# Reading a nanobody interface on a thioredoxin-like protein

An isoleucine on a helix, with polar and charged residues nearby, marks the binding site on our target, a bacterial thioredoxin-like fold domain-containing protein. Nothing here is measured in a lab: the structures and the outcomes are all computed predictions.

Target sequence: MNIKILGTGCARCHQLEKTAREAAKELGVDATVEEVKDFNKILAYNVLTTPGLVVNEQVVSSGKSLTKAEVTQLIINALDKEEHKKSS

Starting nanobody (VHH): EVQLVESGGGLVQPGGSLRLSCTASGMIYEILLMGWYRQAPGNQRELAATIASGGYTFYADSVKGRFTISRDKNTVYLQMNSLKPEDTAVYYCHLLEREGSTVVGKYWGQGTQVTVSS

A model of the two together, with the target as the first chain:
Amino acid sequence: MNIKILGTGCARCHQLEKTAREAAKELGVDATVEEVKDFNKILAYNVLTTPGLVVNEQVVSSGKSLTKAEVTQLIINALDKEEHKKSS
Amino acid sequence: EVQLVESGGGLVQPGGSLRLSCTASGMIYEILLMGWYRQAPGNQRELAATIASGGYTFYADSVKGRFTISRDKNTVYLQMNSLKPEDTAVYYCHLLEREGSTVVGKYWGQGTQVTVSS
Repeated sequence: MNIKILGTGCARCHQLEKTAREAAKELGVDATVEEVKDFNKILAYNVLTTPGLVVNEQVVSSGKSLTKAEVTQLIINALDKEEHKKSS
Repeated sequence: EVQLVESGGGLVQPGGSLRLSCTASGMIYEILLMGWYRQAPGNQRELAATIASGGYTFYADSVKGRFTISRDKNTVYLQMNSLKPEDTAVYYCHLLEREGSTVVGKYWGQGTQVTVSS
């Protein structure tokens, strides 16, 4: 799982990064977390307001101060989308 | 091969309690998450509660403080207290199976109806 924080290094962006790392760790998920500060790269995600939260290359939130619970829910949703084809 | 067997649903008055259980069998790999989603008529399916392999529990805001999830080996329990009409839904047991850091399976139960009505 890959998690990207889109933003210019503001306090809200740093808090979101910390929250995302904590949520992934609590769920037992091996996730890479990185900050994306390059304006052109942020625009490539079509995100108009920062901070942006990107999970497995999908923008799941932008321009919001997310609680730990909200971030955790978004990570769980992304895990549900990662599944490989089942034998059932 | 993975099978989820649910029980414990039913009809209850507002303010009442129910306890759901779900037993998993046939896993080859590790359980990452196990819990319940719910779907009311006309709505999208939403997560109600889940428990991670390390014991971490997560609840949707709409049920926090009223529902308690717990796990004993391959069985997960959802204690639902102070039930409201808004909790009326089909509750689906859900399991994510992992091999190392990779999700390798997602499984659903058949669903159990919970109806909260006077």

Numbering runs sequentially along each chain, without an antibody scheme. The isoleucine is target I76, and the nanobody initially meets it with L33 in CDR1, L47 in the framework and F58 in CDR2. Each variant mutates the running best, which begins as the starting nanobody.

## Y56H+G105K

Would the Y56H+G105K variant bind the target better or worse than the running best?

Result: Far worse, the prediction says.

In CDR2, Y56 rests against target E26, L27 and T72, while G105 in CDR3 only grazes target K86. The variant cannot be placed with confidence. A smaller ring may cover the patch poorly, or the new lysine may repel target K86, but this pair cannot tell us which.

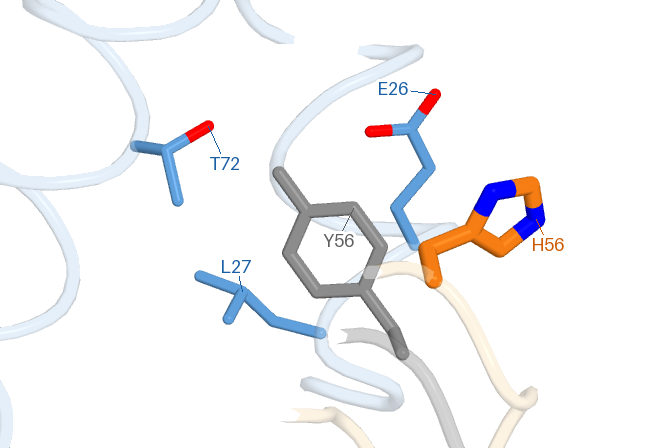
Y56H beside target E26, L27 and T72, with the old side chain gray, the new one orange and target residues blue. The close-ups each come from a single predicted structure, whose polar contacts are dashed; some don't hold up in repeat predictions, and the text doesn't count them.

## Y56S

Where does the Y56S variant stand relative to the running best?

Result: Behind it in predicted binding.

Serine still touches target E26 and hydrogen-bonds to its backbone, but gives up target L27 and T72. The nanobody shifts, so its F58 trades target A69 and Q73 for E26, and its L47 leaves target I76. The tyrosine's bulk seems to help seat the neighbouring residues.

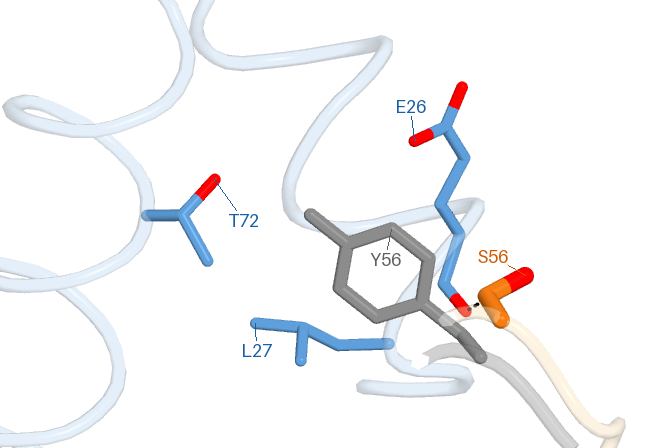
Y56S with target E26, L27 and T72.

## F58T

How does F58T change binding to the target?

Result: It severely erodes predicted binding.

The F58 ring in CDR2 lies across target A69, T72, Q73 and I76, spanning two helical turns. With threonine, no reliable pose emerges. A short, partly polar side chain probably cannot cover that surface.

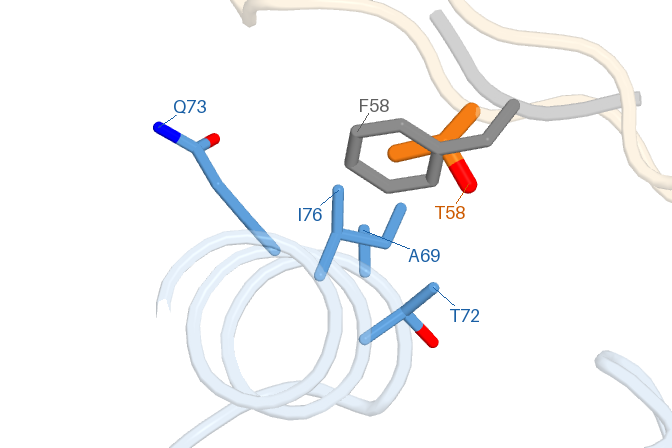
F58T with target A69, T72, Q73 and I76.

## G54N+T102Q

Does G54N+T102Q improve the fit to the target?

Result: Yes, predicted binding improves.

Neither G54 in CDR2 nor T102 in CDR3 has a lasting target contact. Now N54 hydrogen-bonds to the backbone of target E26, and Q102 rests on target H84. Nanobody V104 also gains target K86, while A52 loses target L27. Longer amide side chains plausibly bridge gaps at the rim, though neither can be credited alone. Both are carried forward.

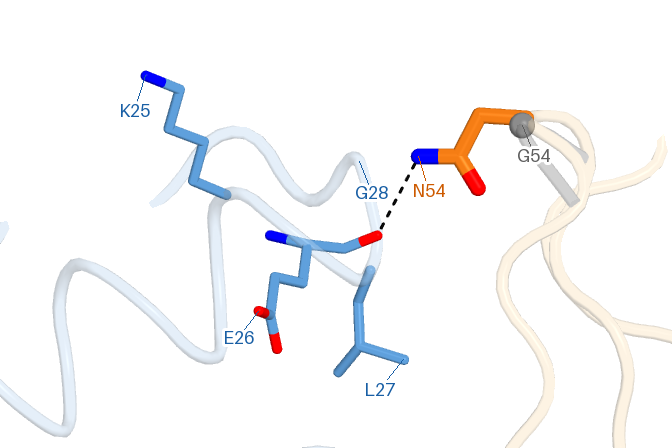
G54N with target K25, E26, L27 and G28.

## L96P+Y107W

Is it correct to say that L96P+Y107W outperforms the running best?

Result: Incorrect; it is predicted to underperform by a wide margin.

In CDR3, L96 sits against target L79 and D80, and Y107 hydrogen-bonds to target K86. The variant has no dependable pose. Proline restricts the backbone and tryptophan lacks tyrosine's hydroxyl, so either could be responsible.

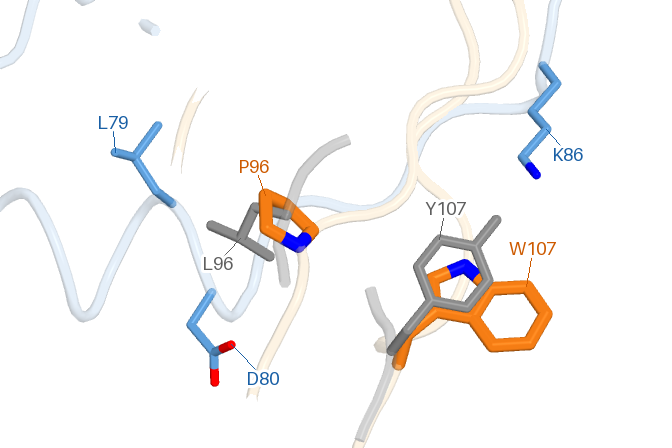
L96P+Y107W laid onto the earlier design's pose, with target L79, D80 and K86.

## Y29L

Would the Y29L variant bind better or worse than the running best?

Result: Far better, according to the model.

In CDR1, Y29 touches target K86 and hydrogen-bonds to the backbone of target S87. Leucine keeps only the K86 contact, and nanobody V104 picks up target H84. A smaller nonpolar group may let the target's tail settle against CDR3, but the contacts hardly explain so large a gain. Y29L joins the running best.

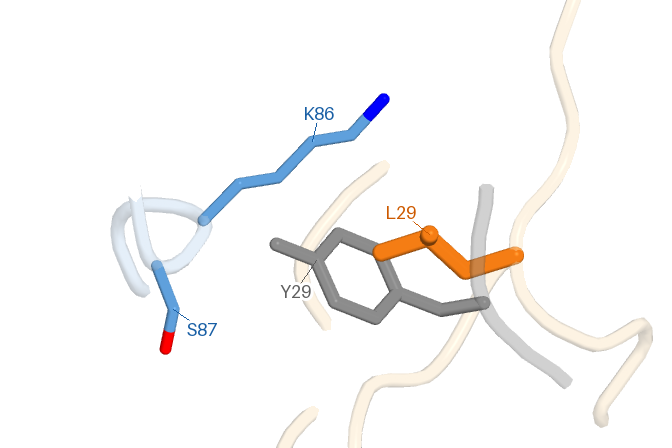
Y29L with target K86 and S87.

## F58L+H94K

Where does F58L+H94K stand against the running best?

Result: Far behind in the prediction.

Leucine at 58 keeps target A69, T72 and Q73 but misses I76, which nanobody L47 also loses. At the base of CDR3, K94 replaces histidine's hydrogen bond to target D80 with a salt bridge. Meanwhile, nanobody L96 loses target D80 and V103 loses target E82. The lost packing may outweigh the charge pair, though the mutations' separate effects are unknown.

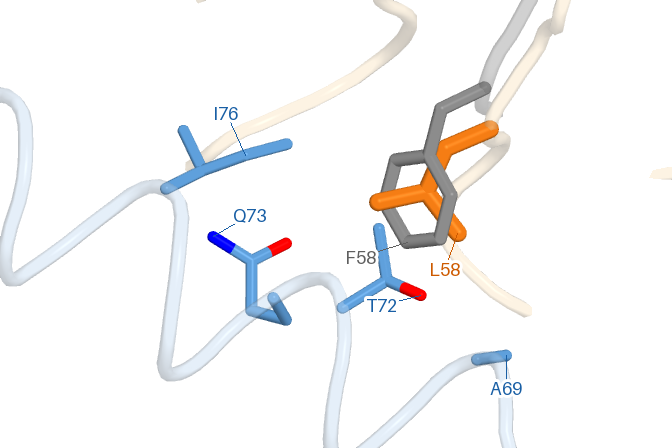
F58L with target A69, T72, Q73 and I76.

## Y56I+Q102T

What does Y56I+Q102T do to binding?

Result: It sharply weakens modelled binding.

T102 still touches target H84, but I56 leaves target E26 and L27 for K68, A69 and T72. The pose moves and forms some new hydrogen bonds, yet N54's bond to target E26 breaks, L32 leaves target L79, and L47 leaves target I76. As with serine, the shift suggests that tyrosine helps position the nanobody, although T102 may share the blame.

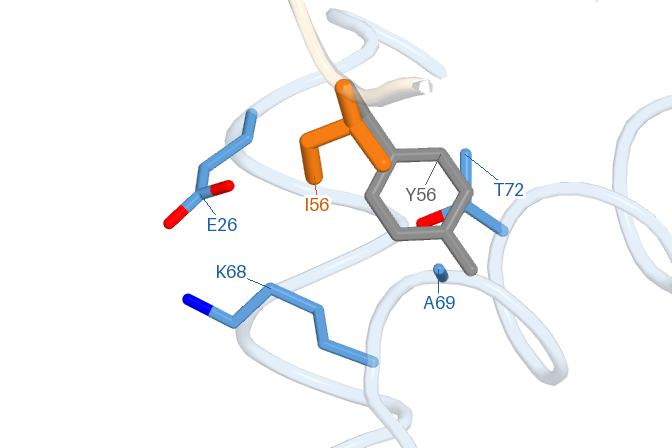
Y56I, with the old binder laid onto the new pose, beside target E26, K68, A69 and T72.

## N54Q+V104F

Does N54Q+V104F make the interface more complementary?

Result: No, predicted binding falls steeply.

The longer Q54 loses the bond to target E26's backbone and merely brushes target K25 through G28. In CDR3, F104 swaps target H84 for K85, keeps K86 and adds a backbone hydrogen bond to it. Nanobody Y37 gains a bond to target D80, but L29's packing and E97's salt bridge with target K86 both disappear. The ring may displace the tail, and the glutamine may overreach.

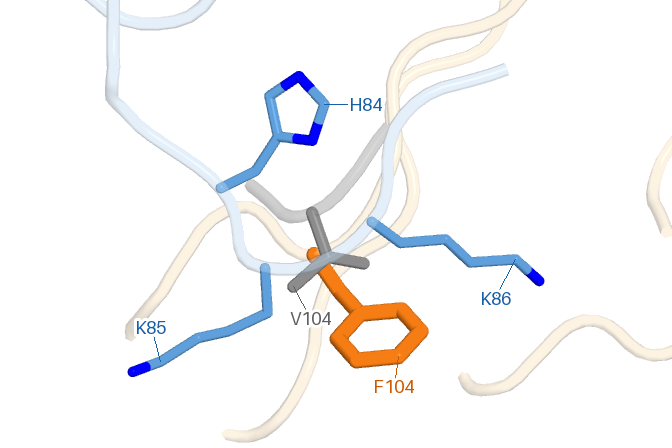
V104F with target H84, K85 and K86.

## Y107N

Is it fair to say that Y107N outperforms the running best?

Result: No; its computed binding is much poorer.

In the running best, Y107 only skims target K86, yet asparagine leaves the complex without a trustworthy pose. Target contacts do not explain this. The tyrosine may support the shape of CDR3.

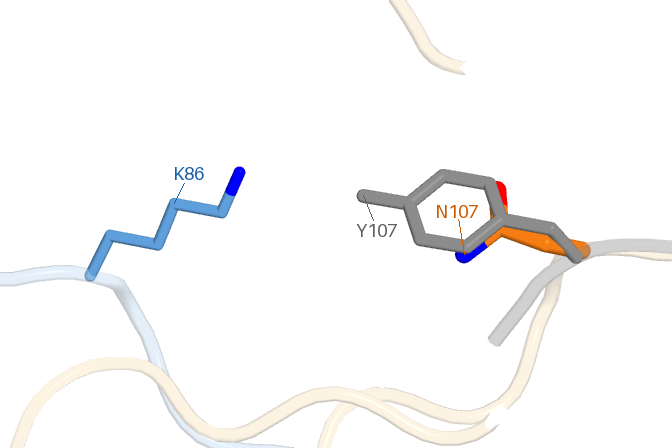
Y107N laid onto the earlier design's pose, with target K86.

## V104W

Would V104W bind better or worse than the running best?

Result: It is expected to bind far worse.

Valine touches target H84 and K86, whereas tryptophan retains only K86. Nanobody L29 also loses target K86, and E99 loses its hydrogen bonds to target S87. Together with the phenylalanine variant, this suggests that large rings at 104 disturb the target's tail.

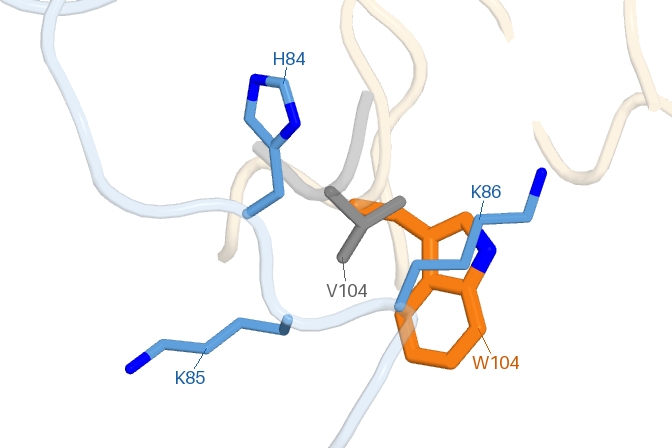
V104W with target H84, K85 and K86.

## E99D

Where does E99D stand relative to the running best?

Result: It trails by a long way in predicted binding.

E99 in CDR3 hydrogen-bonds to both the backbone and the side chain of target S87. Aspartate makes no lasting target contact, and nanobody V104 loses target H84. The charge is unchanged, so being one carbon shorter is the likely problem.

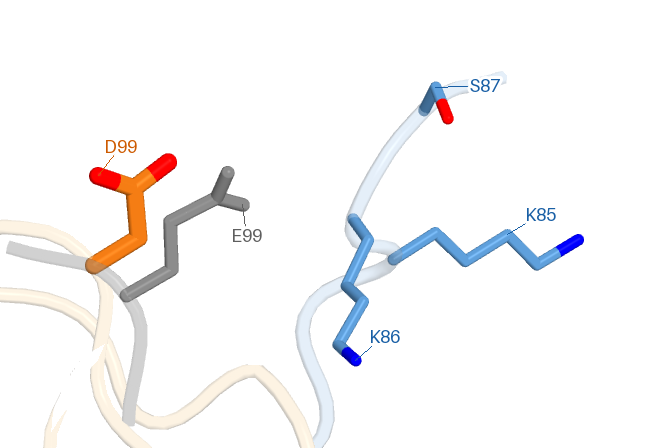
E99D with target K85, K86 and S87.

## N54G+Q102T

How does N54G+Q102T affect binding?

Result: It lowers predicted binding.

This restores both starting residues while keeping L29. Glycine loses the bond to target E26, though T102 still touches target H84. Nanobody A52 regains target L27, and V104 loses target H84. The amide pair therefore still appears useful, and the lost bond is a plausible reason.

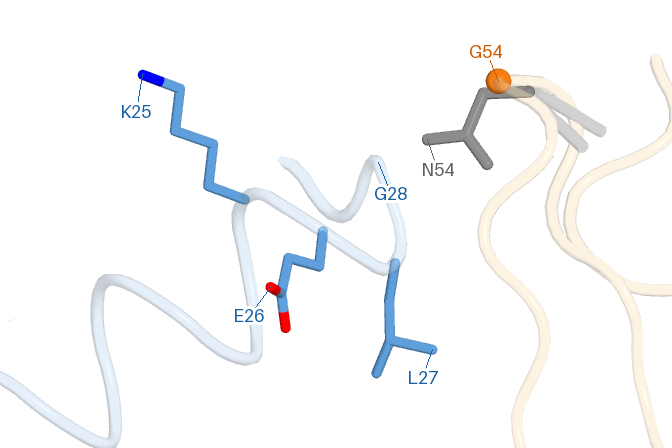
N54G with target K25, E26, L27 and G28.

## F58Y+Q102R

Does F58Y+Q102R improve complementarity with the target?

Result: No, modelled binding worsens greatly.

Y58 stays on target A69, T72 and I76, and hydrogen-bonds to Q73 and the backbone of A69. R102 keeps target H84 and adds a hydrogen bond to it. These gains do not explain the decline. Burying a hydroxyl, or bringing arginine near the tail's lysines, could be costly.

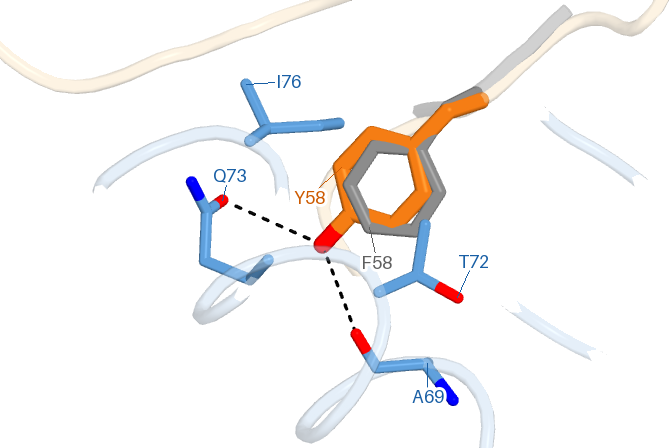
F58Y with target A69, T72, Q73 and I76.

## N54L+L96Y

Is it correct that N54L+L96Y outperforms the running best?

Result: Incorrect; it falls far short in the prediction.

Leucine's side chain cannot hydrogen-bond, and position 54 loses its hold on target E26. Y96 still meets target L79 and D80, but nanobody H94 loses its bond to D80, and L33 moves from target I76 to L27. The larger ring may crowd the centre, though its effect is mixed with that of L54.

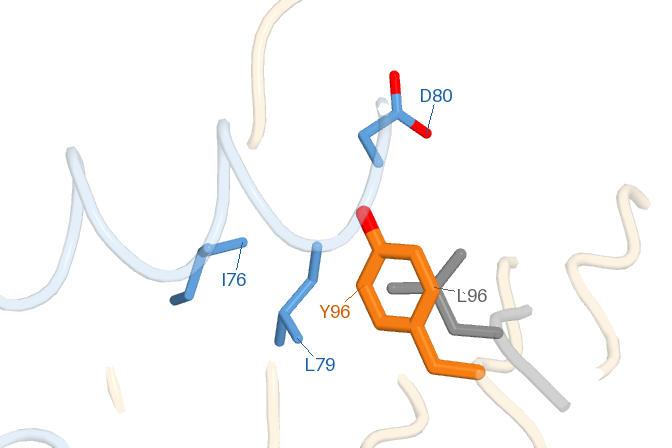
L96Y with target I76, L79 and D80.

## L96P

Would L96P bind better or worse than the running best?

Result: Far worse, by the model's estimate.

Leucine lies against target L79 and D80, and with proline no convincing pose is found. This mutation alone is thus enough to unsettle the complex, probably by distorting CDR3 and removing nonpolar packing. The effect of the earlier Y107W remains unknown.

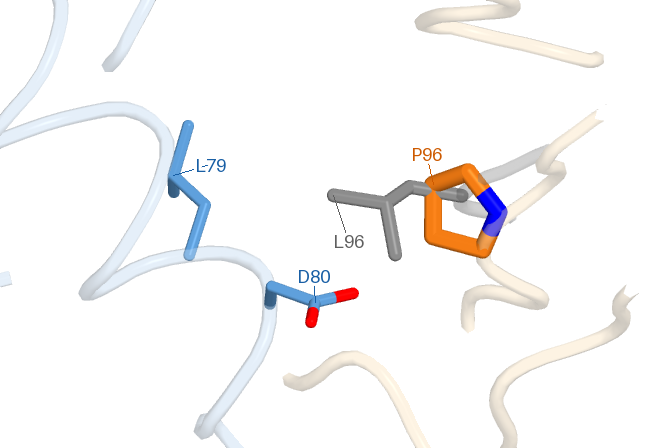
L96P laid onto the earlier design's pose, with target L79 and D80.

## What this target wants

The best design overall is Y29L+G54N+T102Q. It has a confidently modelled interface and is predicted to bind far better than the start.

Final nanobody: EVQLVESGGGLVQPGGSLRLSCTASGMILEILLMGWYRQAPGNQRELAATIASNGYTFYADSVKGRFTISRDKNTVYLQMNSLKPEDTAVYYCHLLEREGSQVVGKYWGQGTQVTVSS

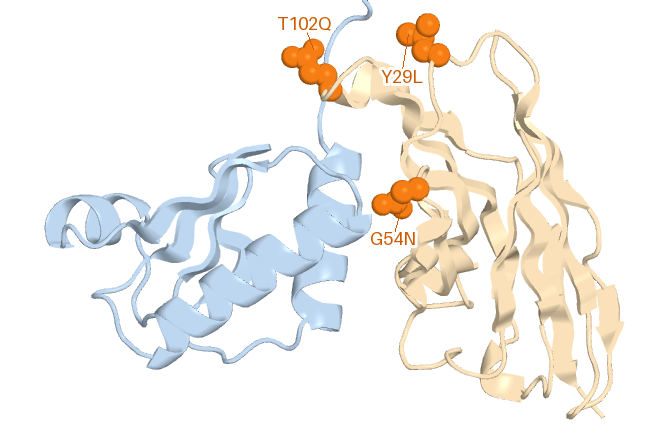
The whole final complex, with the target pale blue, the binder pale orange and the side chains that differ from the start as orange spheres.

At the centre, the predictions favor nonpolar cover for target I76 and L79, supplied by nanobody L33, L47, F58, L32 and L96, with H94 bonding to target D80. Beside this, they favor tyrosine at 56 against target E26 and L27, and asparagine at 54 reaching E26's backbone, a mutation supported jointly with Q102.

Along the target's tail, from H84 to S87, they favor modest nonpolar groups at nanobody positions 29 and 104, with Q102 on target H84, E97 paired with target K86, and E99 long enough to reach target S87.

They disfavor smaller side chains at 56, 58 and 99, proline at 96, large rings at 104, and asparagine in place of Y107. An added hydrogen bond or salt bridge is no guarantee of better predicted binding, especially when existing packing is lost.